# Mutating an antibody Fv against a HicB family antitoxin

The target is a type II toxin-antitoxin system HicB family antitoxin from Selenomonadaceae.

Target sequence: MSHRFFSPAIFDPEDIGFSVYIPDTPGCMTQGDTMEEGMHMAQDAIELMLEDKRPDQYPKPSTPEVLEITGRQFVKIIKCNM

Starting Fv, numbered sequentially along each chain: VH: QVQLQESGPGLVKPSETLSLTCTVSGFSVTGQFLHWVRQAPGKGLEWLGVIFGAGKTLYNTPFTSRLTISVDTSKNQFSLKLSSVTAADTAVYYCARFKEGTLDHWGQGTLVTVSS VL: EIVLTQSPDFQSVTPKEKVTITCRASQSVKYLLHWYQQKPDQSPKLLIKHANTLESGIPSRFSGSGSGTDFTLTINSLEAEDAATYYCQQGLIMPLTFGQGTKLEIK

Folding the sequences together gives this model.
């Protein structure tokens, strides 16, 4: 039995690759040299941070529209298998 | 060539505010995770906090009421302020760049002594 | 918060011998465990990232292994310049945390 959990992640371009952080899960911060790597690393960080929590304890995901995006930042939705 | 360098007063009186600046070259402070870490004399490393995204911060729990980290993109600098200092805040303070879970470049460190 | 516990706290070692330092995490950090060397009056220097990847410019006598909760730093033939304090650090989630350090001295 698994739960699907979707969370927005903010991608902030660097010179090469991206800094990635999860606004609804403070402390989940990572990077990737490519977008695909950044998405994978974000999924791993979220899944690990939440692995010992019940689904009713998961943070409520923000909708992308309410997130504060500046400069070259953009949002991707991270699909997590809990 | 990536370089970080801390600057600020080396002596601060108790109850006052410790203020440091990290000057960065070889990369832009924009879009980076930029950290402060300290080390009391003879002790281990203690993470203080990070600044990221257009000025968002996360502070280590003991410092949430006293610590402010800020960034000045026009000068390519970021700064630390720690209010209400005591002798326990005497330490070498480092700024560092975060890369894929690591702190891959560190400043040389600056000793701040809290004393009357 | 993820607590990292190193062993030993201190070790006195003869040159050319093999040195092993361990780091245990209070919960899994997967492969996001890193090692630093700090010589007296210097800033820490990154040695090994992601459990086992040697940072550029670091001598090949240094190696790392482990995943999850148990990690090891190995120096395969100790040189005099390797006398230093070694720290592990987890980078999975904030706050970033460090082990308490392992001081190596040369006999």
């Amino acid at each position: 039995m698994s739960h699907r959990f979707f969370s927005p992640a903010i991608f902030d371009p660097e010179d090469i690759g991206f800094s990635v952080y999860i606004p609804d899960t403070p402390g989940c911060m990572t990077q990737g040299d490519t977008m695909e790597e950044g998405m994978h690393m974000a999924q791993d960080a979220i899944e690990l941070m939440l692995e010992d929590k019940r689904p009713d304890q998961y943070p409520k995901p923000s909708t992308p529209e309410v997130l504060e995006i500046t400069g070259r930042q953009f949002v991707k939705i991270i699909k997590c298998n809990m | 060539q990536v370089q970080l360098q801390e600057s600020g007063p080396g002596l601060v009186k108790p109850s006052e505010t410790l203020s440091l600046t990290c000057t960065v070259s070889g990369f832009s402070v924009t879009g980076q995770f930029l950290h402060w870490v300290r080390q009391a004399p003879g002790k281990g490393l203690e993470w203080l906090g990070v600044i990221f995204g257009a000025g968002k911060t996360l502070y280590n729990t003991p410092f949430t009421s006293r610590l402010t980290i800020s960034v000045d993109t026009s000068k390519n600098q970021f700064s630390l302020k720690l209010s209400s200092v005591t002798a326990a805040d005497t330490a070498v303070y480092y700024c560092a760049r975060f890369k894929e879970g690591t702190l891959d470049h560190w400043g040389q460190g600056t000793l701040v002594t809290v004393s009357s | 918060e993820i607590v990292l516990t190193q062993s030993p706290d201190f070790q006195s070692v003869t040159p050319k011998e093999k040195v092993t330092i361990t780091c245990r995490a209070s919960q899994s950090v997967k492969y996001l465990l890193h090692w630093y060397q700090q010589k007296p009056d210097q800033s820490p220097k990154l040695l090994i990232k992601h459990a086992n990847t040697l940072e550029s410019g670091i001598p090949s006598r240094f190696s790392g292994s482990g995943s999850g909760t148990d990690f090891t730093l190995t120096i395969n033939s100790l040189e005099a310049e390797d006398a230093a304090t070694y720290y592990c650090q987890q980078g999975l989630i904030m706050p970033l945390t460090f082990g308490q350090g392992t001081k190596l001295e040369i006999k």

However plausible they look, the structures and binding effects here are all computed, not measured.

## Design 1: VH F98N

In silico, VH F98N should lower affinity for the target. In CDR-H3, F98 rests against target Q31 and makes a backbone hydrogen bond to it. The mutant has no reliable pose, but the smaller asparagine probably cannot replace the ring's packing.

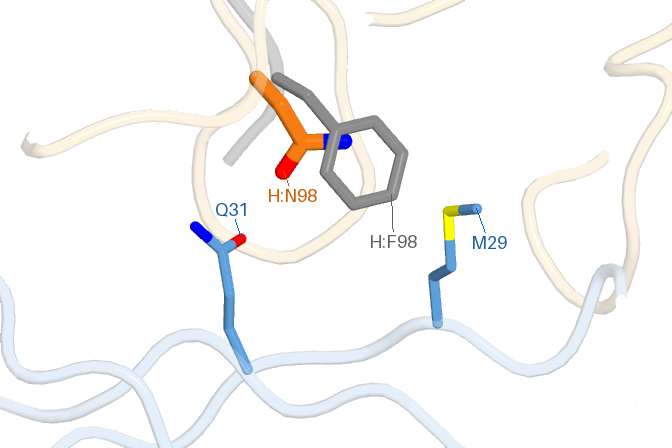
VH F98N overlaid on the earlier pose, with the old side chain gray, the new one orange and target M29 and Q31 blue. Throughout, dashed lines are the polar contacts of just the one model drawn; some don't hold up in repeat predictions, and the text doesn't count them.

## Design 2: VH G53V

When VH G53V is introduced, predicted binding weakens. G53 in CDR-H2 just grazes target D12, Y21 and Q73. Valine may crowd this spot or disfavor a backbone shape that glycine allows, though there is no dependable mutant structure to check.

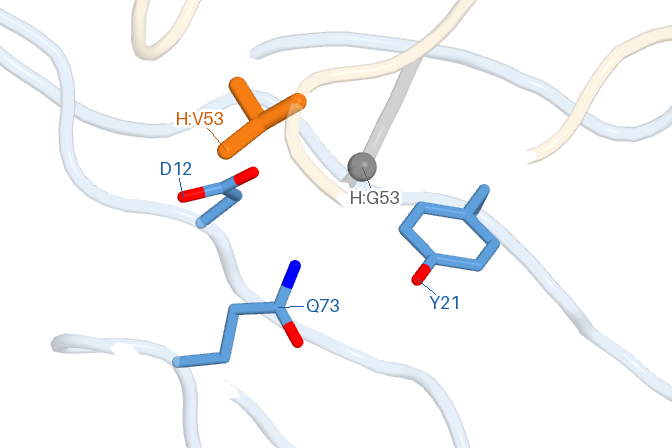
VH G53V overlaid on the earlier pose, with target D12, Y21 and Q73.

## Design 3: VH A54S

The VH A54S binder is expected to bind more weakly than the working design, still the starting Fv. A54 in CDR-H2 lies against target T70. A hydroxyl may suit that small contact poorly, but the serine's placement is uncertain.

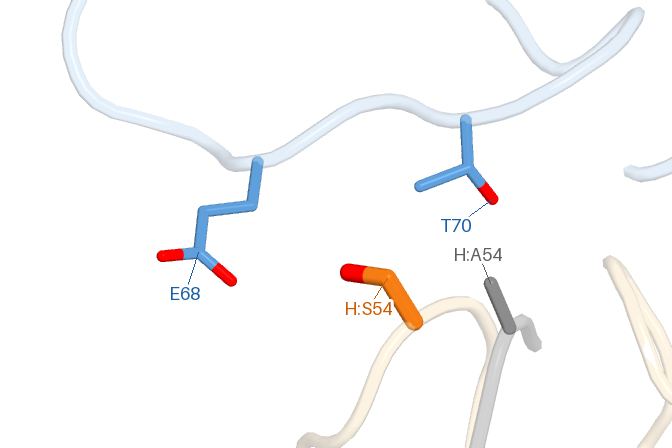
VH A54S with target E68 and T70.

## Design 4: VH F33N + VH E100R

In silico, VH F33N + VH E100R should reduce affinity. F33 in CDR-H1 covers target strand residues S19, Y21 and M29. E100 in CDR-H3 holds target Q31 but sits near the like charges of target D33 and E37. Arginine ought to suit that acidic patch, so losing the ring is my suspect, although the pair gives no trustworthy pose and neither mutation is isolated.

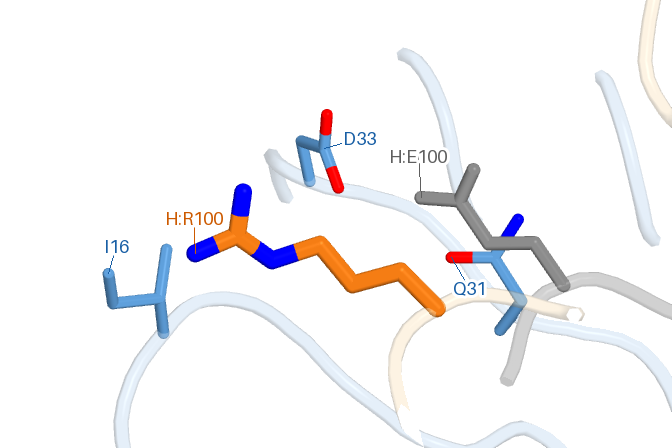
VH E100R with target I16, Q31 and D33.

## Design 5: VL L32N

When VL L32N goes into the working design, predicted binding improves greatly, and the mutation is carried forward. L32 in CDR-L1 presses on target helix residue M41, which asparagine only brushes.

Elsewhere, VH F52 trades target M29 for D12 and S19, and VL I2 picks up target L48. VH A54 leaves target T70, and VH K99 loses its salt bridge to target E14. The local contact does not explain the gain; perhaps removing leucine lets the Fv settle differently.

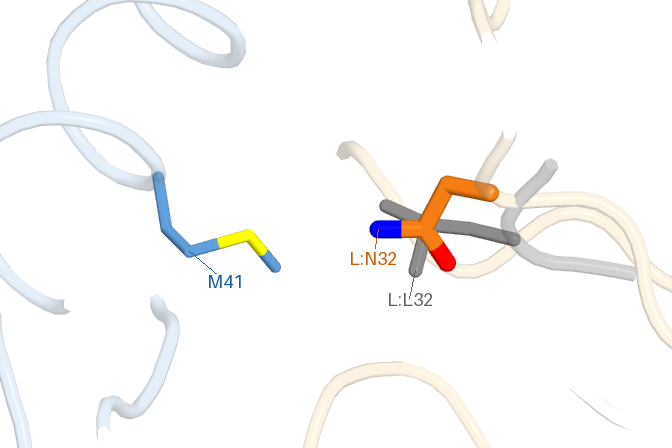
VL L32N with target M41.

## Design 6: VH F33H + VL L92T

With VH F33H + VL L92T, the binder is predicted to bind far more weakly than the working design. VH F33 now contacts target S19, M29 and Q31, while L92 in CDR-L3 lies along target helix residues D44, A45 and L48. Both replacements are smaller and more polar, which could erode two packing patches at once. No reliable pose emerges, and the blame cannot be divided.

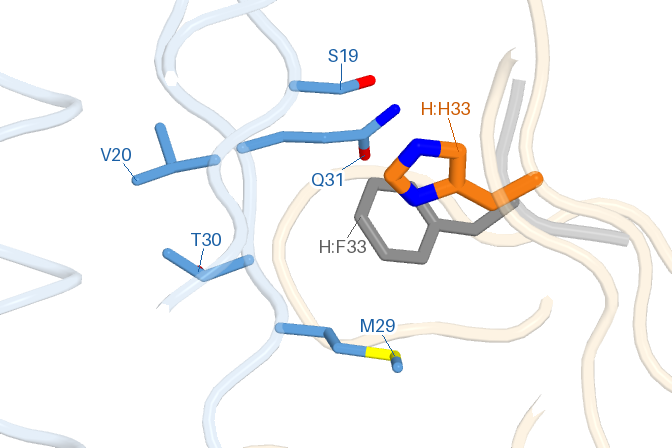
VH F33H overlaid on the earlier pose, with target S19, V20, M29, T30 and Q31.

## Design 7: VH F33Y

In silico, VH F33Y should lower affinity sharply. Tyrosine adds only a hydroxyl to the ring lying on target S19, M29 and Q31. The complex cannot be modelled with confidence, but I infer that the site has little room for an extra polar group.

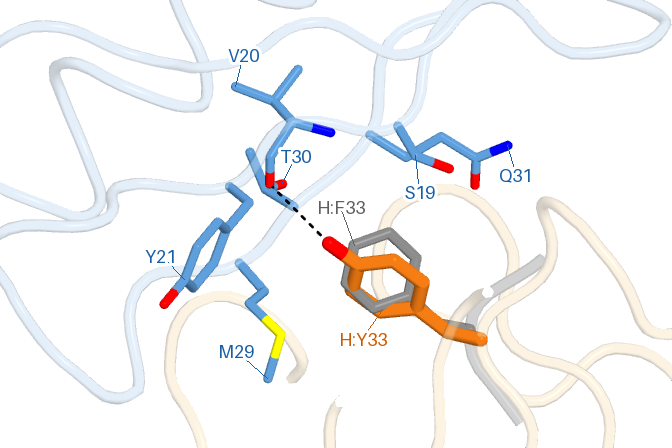
VH F33Y with target S19 to Y21 and M29 to Q31.

## Design 8: VH K56I

When VH K56I is added, modelled binding improves by a wide margin, so it joins VL L32N in the working design. Both side chains at this CDR-H2 position lean on target Y21, and VH F33 now regains its own contact with that tyrosine. Isoleucine plausibly gives the ring a firmer hydrophobic partner, with no charge to desolvate.

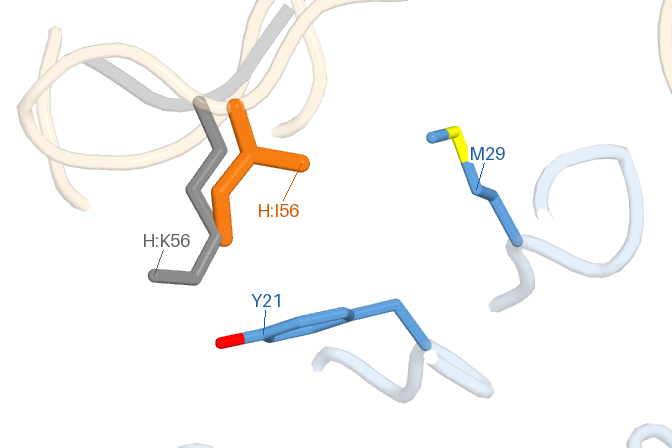
VH K56I with target Y21 and M29.

## Design 9: VL S28F + VL I93N

The VL S28F + VL I93N binder is expected to bind much more weakly than the working design. S28 in CDR-L1 hardly reaches target L48, whereas I93 in CDR-L3 nestles against target A45, L48 and M49. Putting an amide on that hydrophobic helix face looks costly, but with no dependable pose, the new phenylalanine could also be responsible.

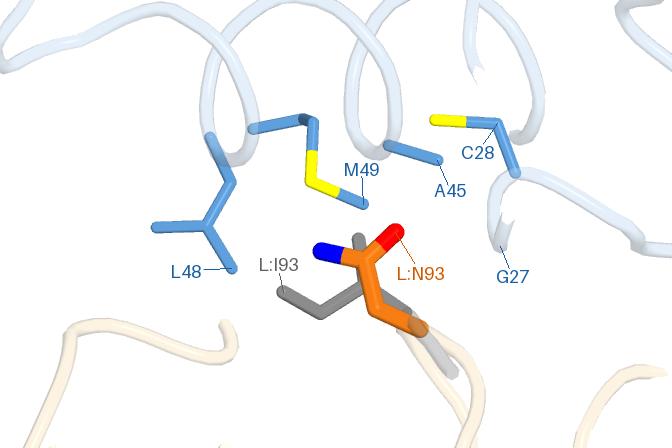
VL I93N with target G27, C28, A45, L48 and M49.

## Design 10: VH Q32S

In silico, VH Q32S should leave affinity about the same, and it is not kept. Glutamine at this CDR-H1 position skims target E14, and serine skims E14 and S19. VH E100 gains packing with target D33 and E37 while losing its Q31 packing and its hydrogen bond to the D33 backbone. Those shifts may roughly cancel.

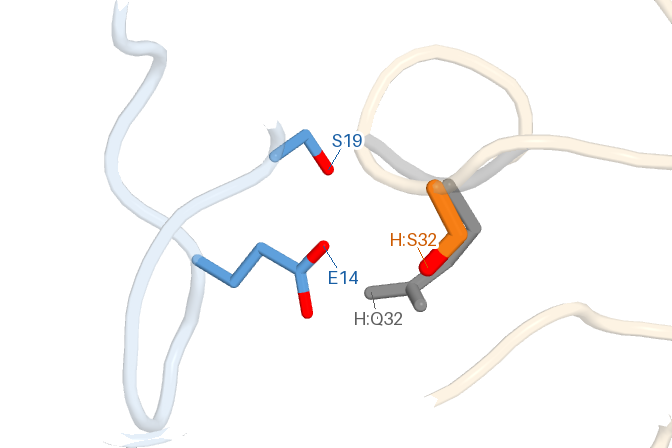
VH Q32S with target E14 and S19.

## Design 11: VH F33W + VH V50L

When VH F33W + VH V50L is introduced, predicted binding is severely weakened. VH F33 sits on target S19, Y21 and M29, and V50 in CDR-H2 meets the same methionine. Enlarging both could overfill the space around it, though no convincing pose is available to show this.

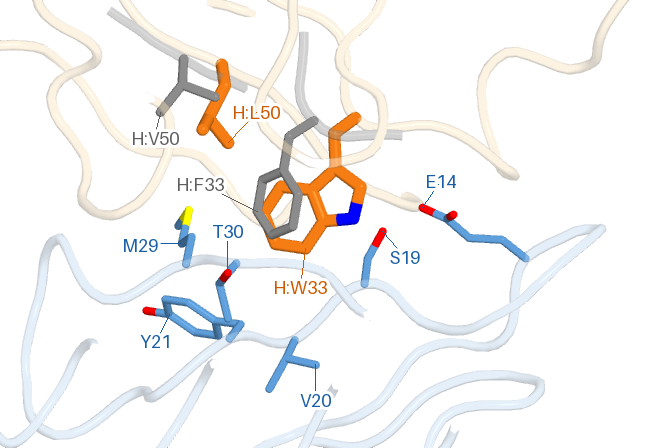
VH F33W + VH V50L with target E14, S19, V20, Y21, M29 and T30.

## Design 12: VH F33W

Evaluated alone, VH F33W is predicted to bind more weakly than the working design. Tryptophan keeps the contacts with target S19, Y21 and M29 and adds a hydrogen bond to the target T30 backbone. However, VH F52 loses target Y21, VH L58 loses target P26, and VH E100 shifts its packing from target Q31 to D33 and E37.

The larger ring seems to gain its bond at its neighbors' expense. The milder loss than in design 11 suggests that VH V50L adds harm alongside tryptophan.

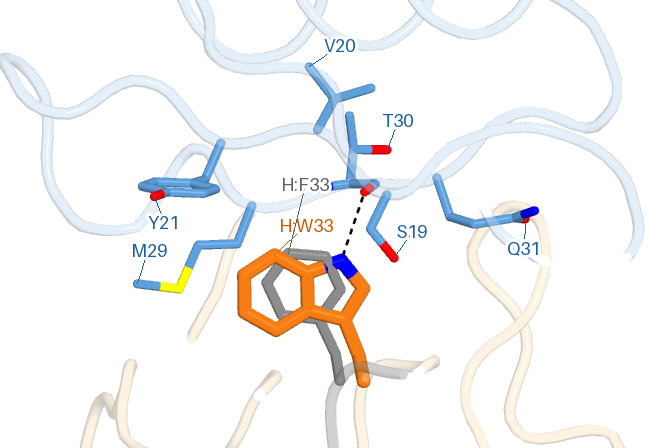
VH F33W with target S19 to Y21 and M29 to Q31.

## Design 13: VH E100G

In silico, VH E100G should decrease affinity. Glycine removes the negative charge near target D33 and E37 and keeps the backbone hydrogen bond to target Q31. It also gives up packing on Q31 and a hydrogen bond to the D33 backbone. Those losses, perhaps with added loop flexibility, apparently outweigh both the charge relief and new contacts from VH G31 to target S19 and VH Q32 to target E14.

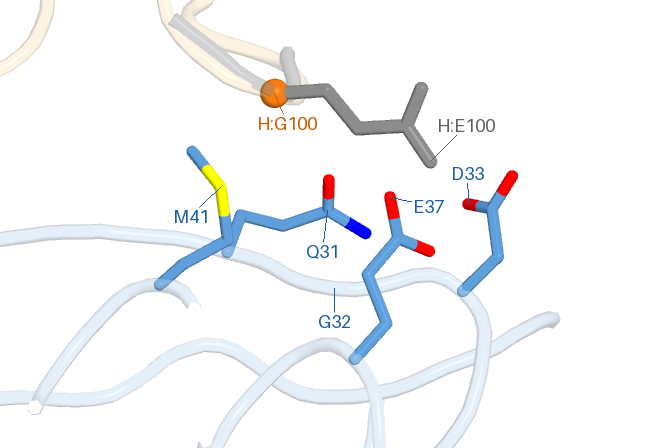
VH E100G with target Q31, G32, D33, E37 and M41.

## Design 14: VL S28E

When VL S28E enters the working design, computed binding weakens. Either residue makes only glancing contact with target L48, so nothing local explains the result. Across the interface, VH F33 loses target Y21, but that need not be the cause.

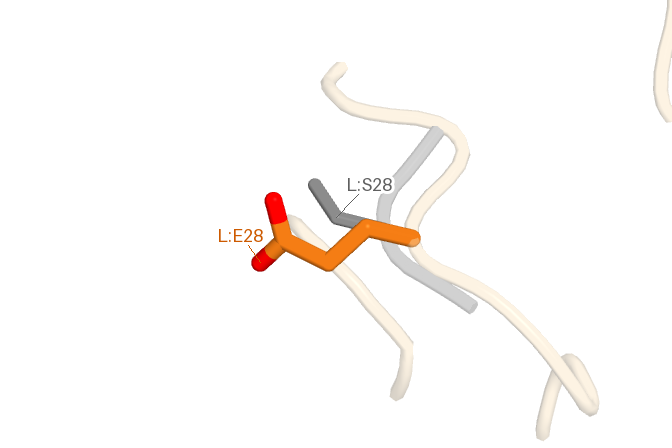
VL S28E, with no target residue close enough to be drawn.

## Design 15: VH K99Q + VH E100R

The VH K99Q + VH E100R binder is predicted to bind more strongly than the working design, and both mutations are kept. VH K99 by now forms a salt bridge with target D33, whereas glutamine merely grazes target Q31.

VH R100 replaces glutamate's repulsion with salt bridges to target E14 and D33. It keeps the backbone hydrogen bond to target Q31, adds hydrogen bonds to Q31 and the target I16 backbone, and lies against target Q31 and G32. This network plausibly outweighs the lost packing of VH F33 on target Y21 and VH F98 on target T30, but the credit belongs to the pair.

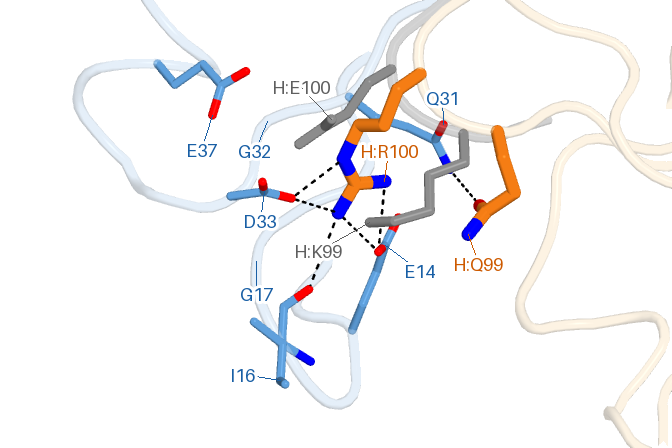
VH K99Q + VH E100R with target E14, I16, G17, Q31, G32, D33 and E37.

## What this target wants

The best design overall is design 15, carrying VL L32N + VH K56I + VH K99Q + VH E100R. It is predicted to bind far better than the starting Fv, with a confidently modelled interface.

Final sequence: VH: QVQLQESGPGLVKPSETLSLTCTVSGFSVTGQFLHWVRQAPGKGLEWLGVIFGAGITLYNTPFTSRLTISVDTSKNQFSLKLSSVTAADTAVYYCARFQRGTLDHWGQGTLVTVSS VL: EIVLTQSPDFQSVTPKEKVTITCRASQSVKYNLHWYQQKPDQSPKLLIKHANTLESGIPSRFSGSGSGTDFTLTINSLEAEDAATYYCQQGLIMPLTFGQGTKLEIK

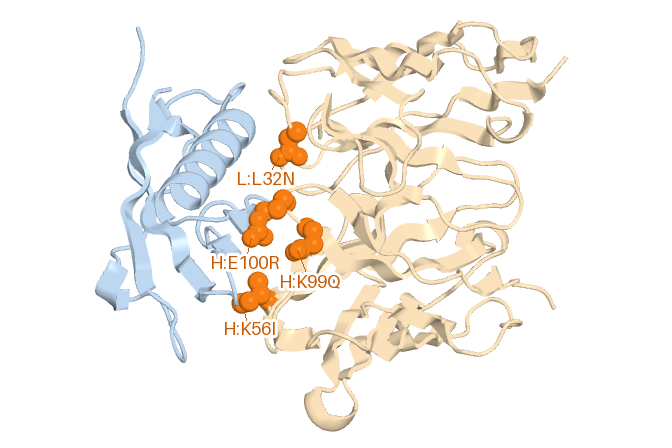
The final complex, with the target pale blue, the binder pale orange and side chains that differ from the start as orange spheres.

On the target's strands, the predictions favor closely fitted hydrophobic side chains: VH F33 over S19, M29 and Q31, VH V50 on M29, VH F52 and I56 on Y21, and VH F98 on Q31. In the adjoining target loop, VH L58 meets P26 and VL M94 pairs backbones with G27.

Along the target helix, they favor aliphatic VL L92 and I93 around A45, L48 and M49, flanked by a salt bridge from VL K30 to target D44 and a hydrogen bond from VL Q27 to target E51. Near target M41, asparagine is preferred to leucine at VL 32. For acidic target E14 and D33, they favor arginine at VH 100 together with glutamine at VH 99.

The predictions argue against replacing VH F33, even with tyrosine or tryptophan, and against VH F98N, VH E100G, VH G53V, VH A54S and VL S28E. Polar replacements at VL 92 and 93 also look unfavorable, though that evidence comes only from paired mutations.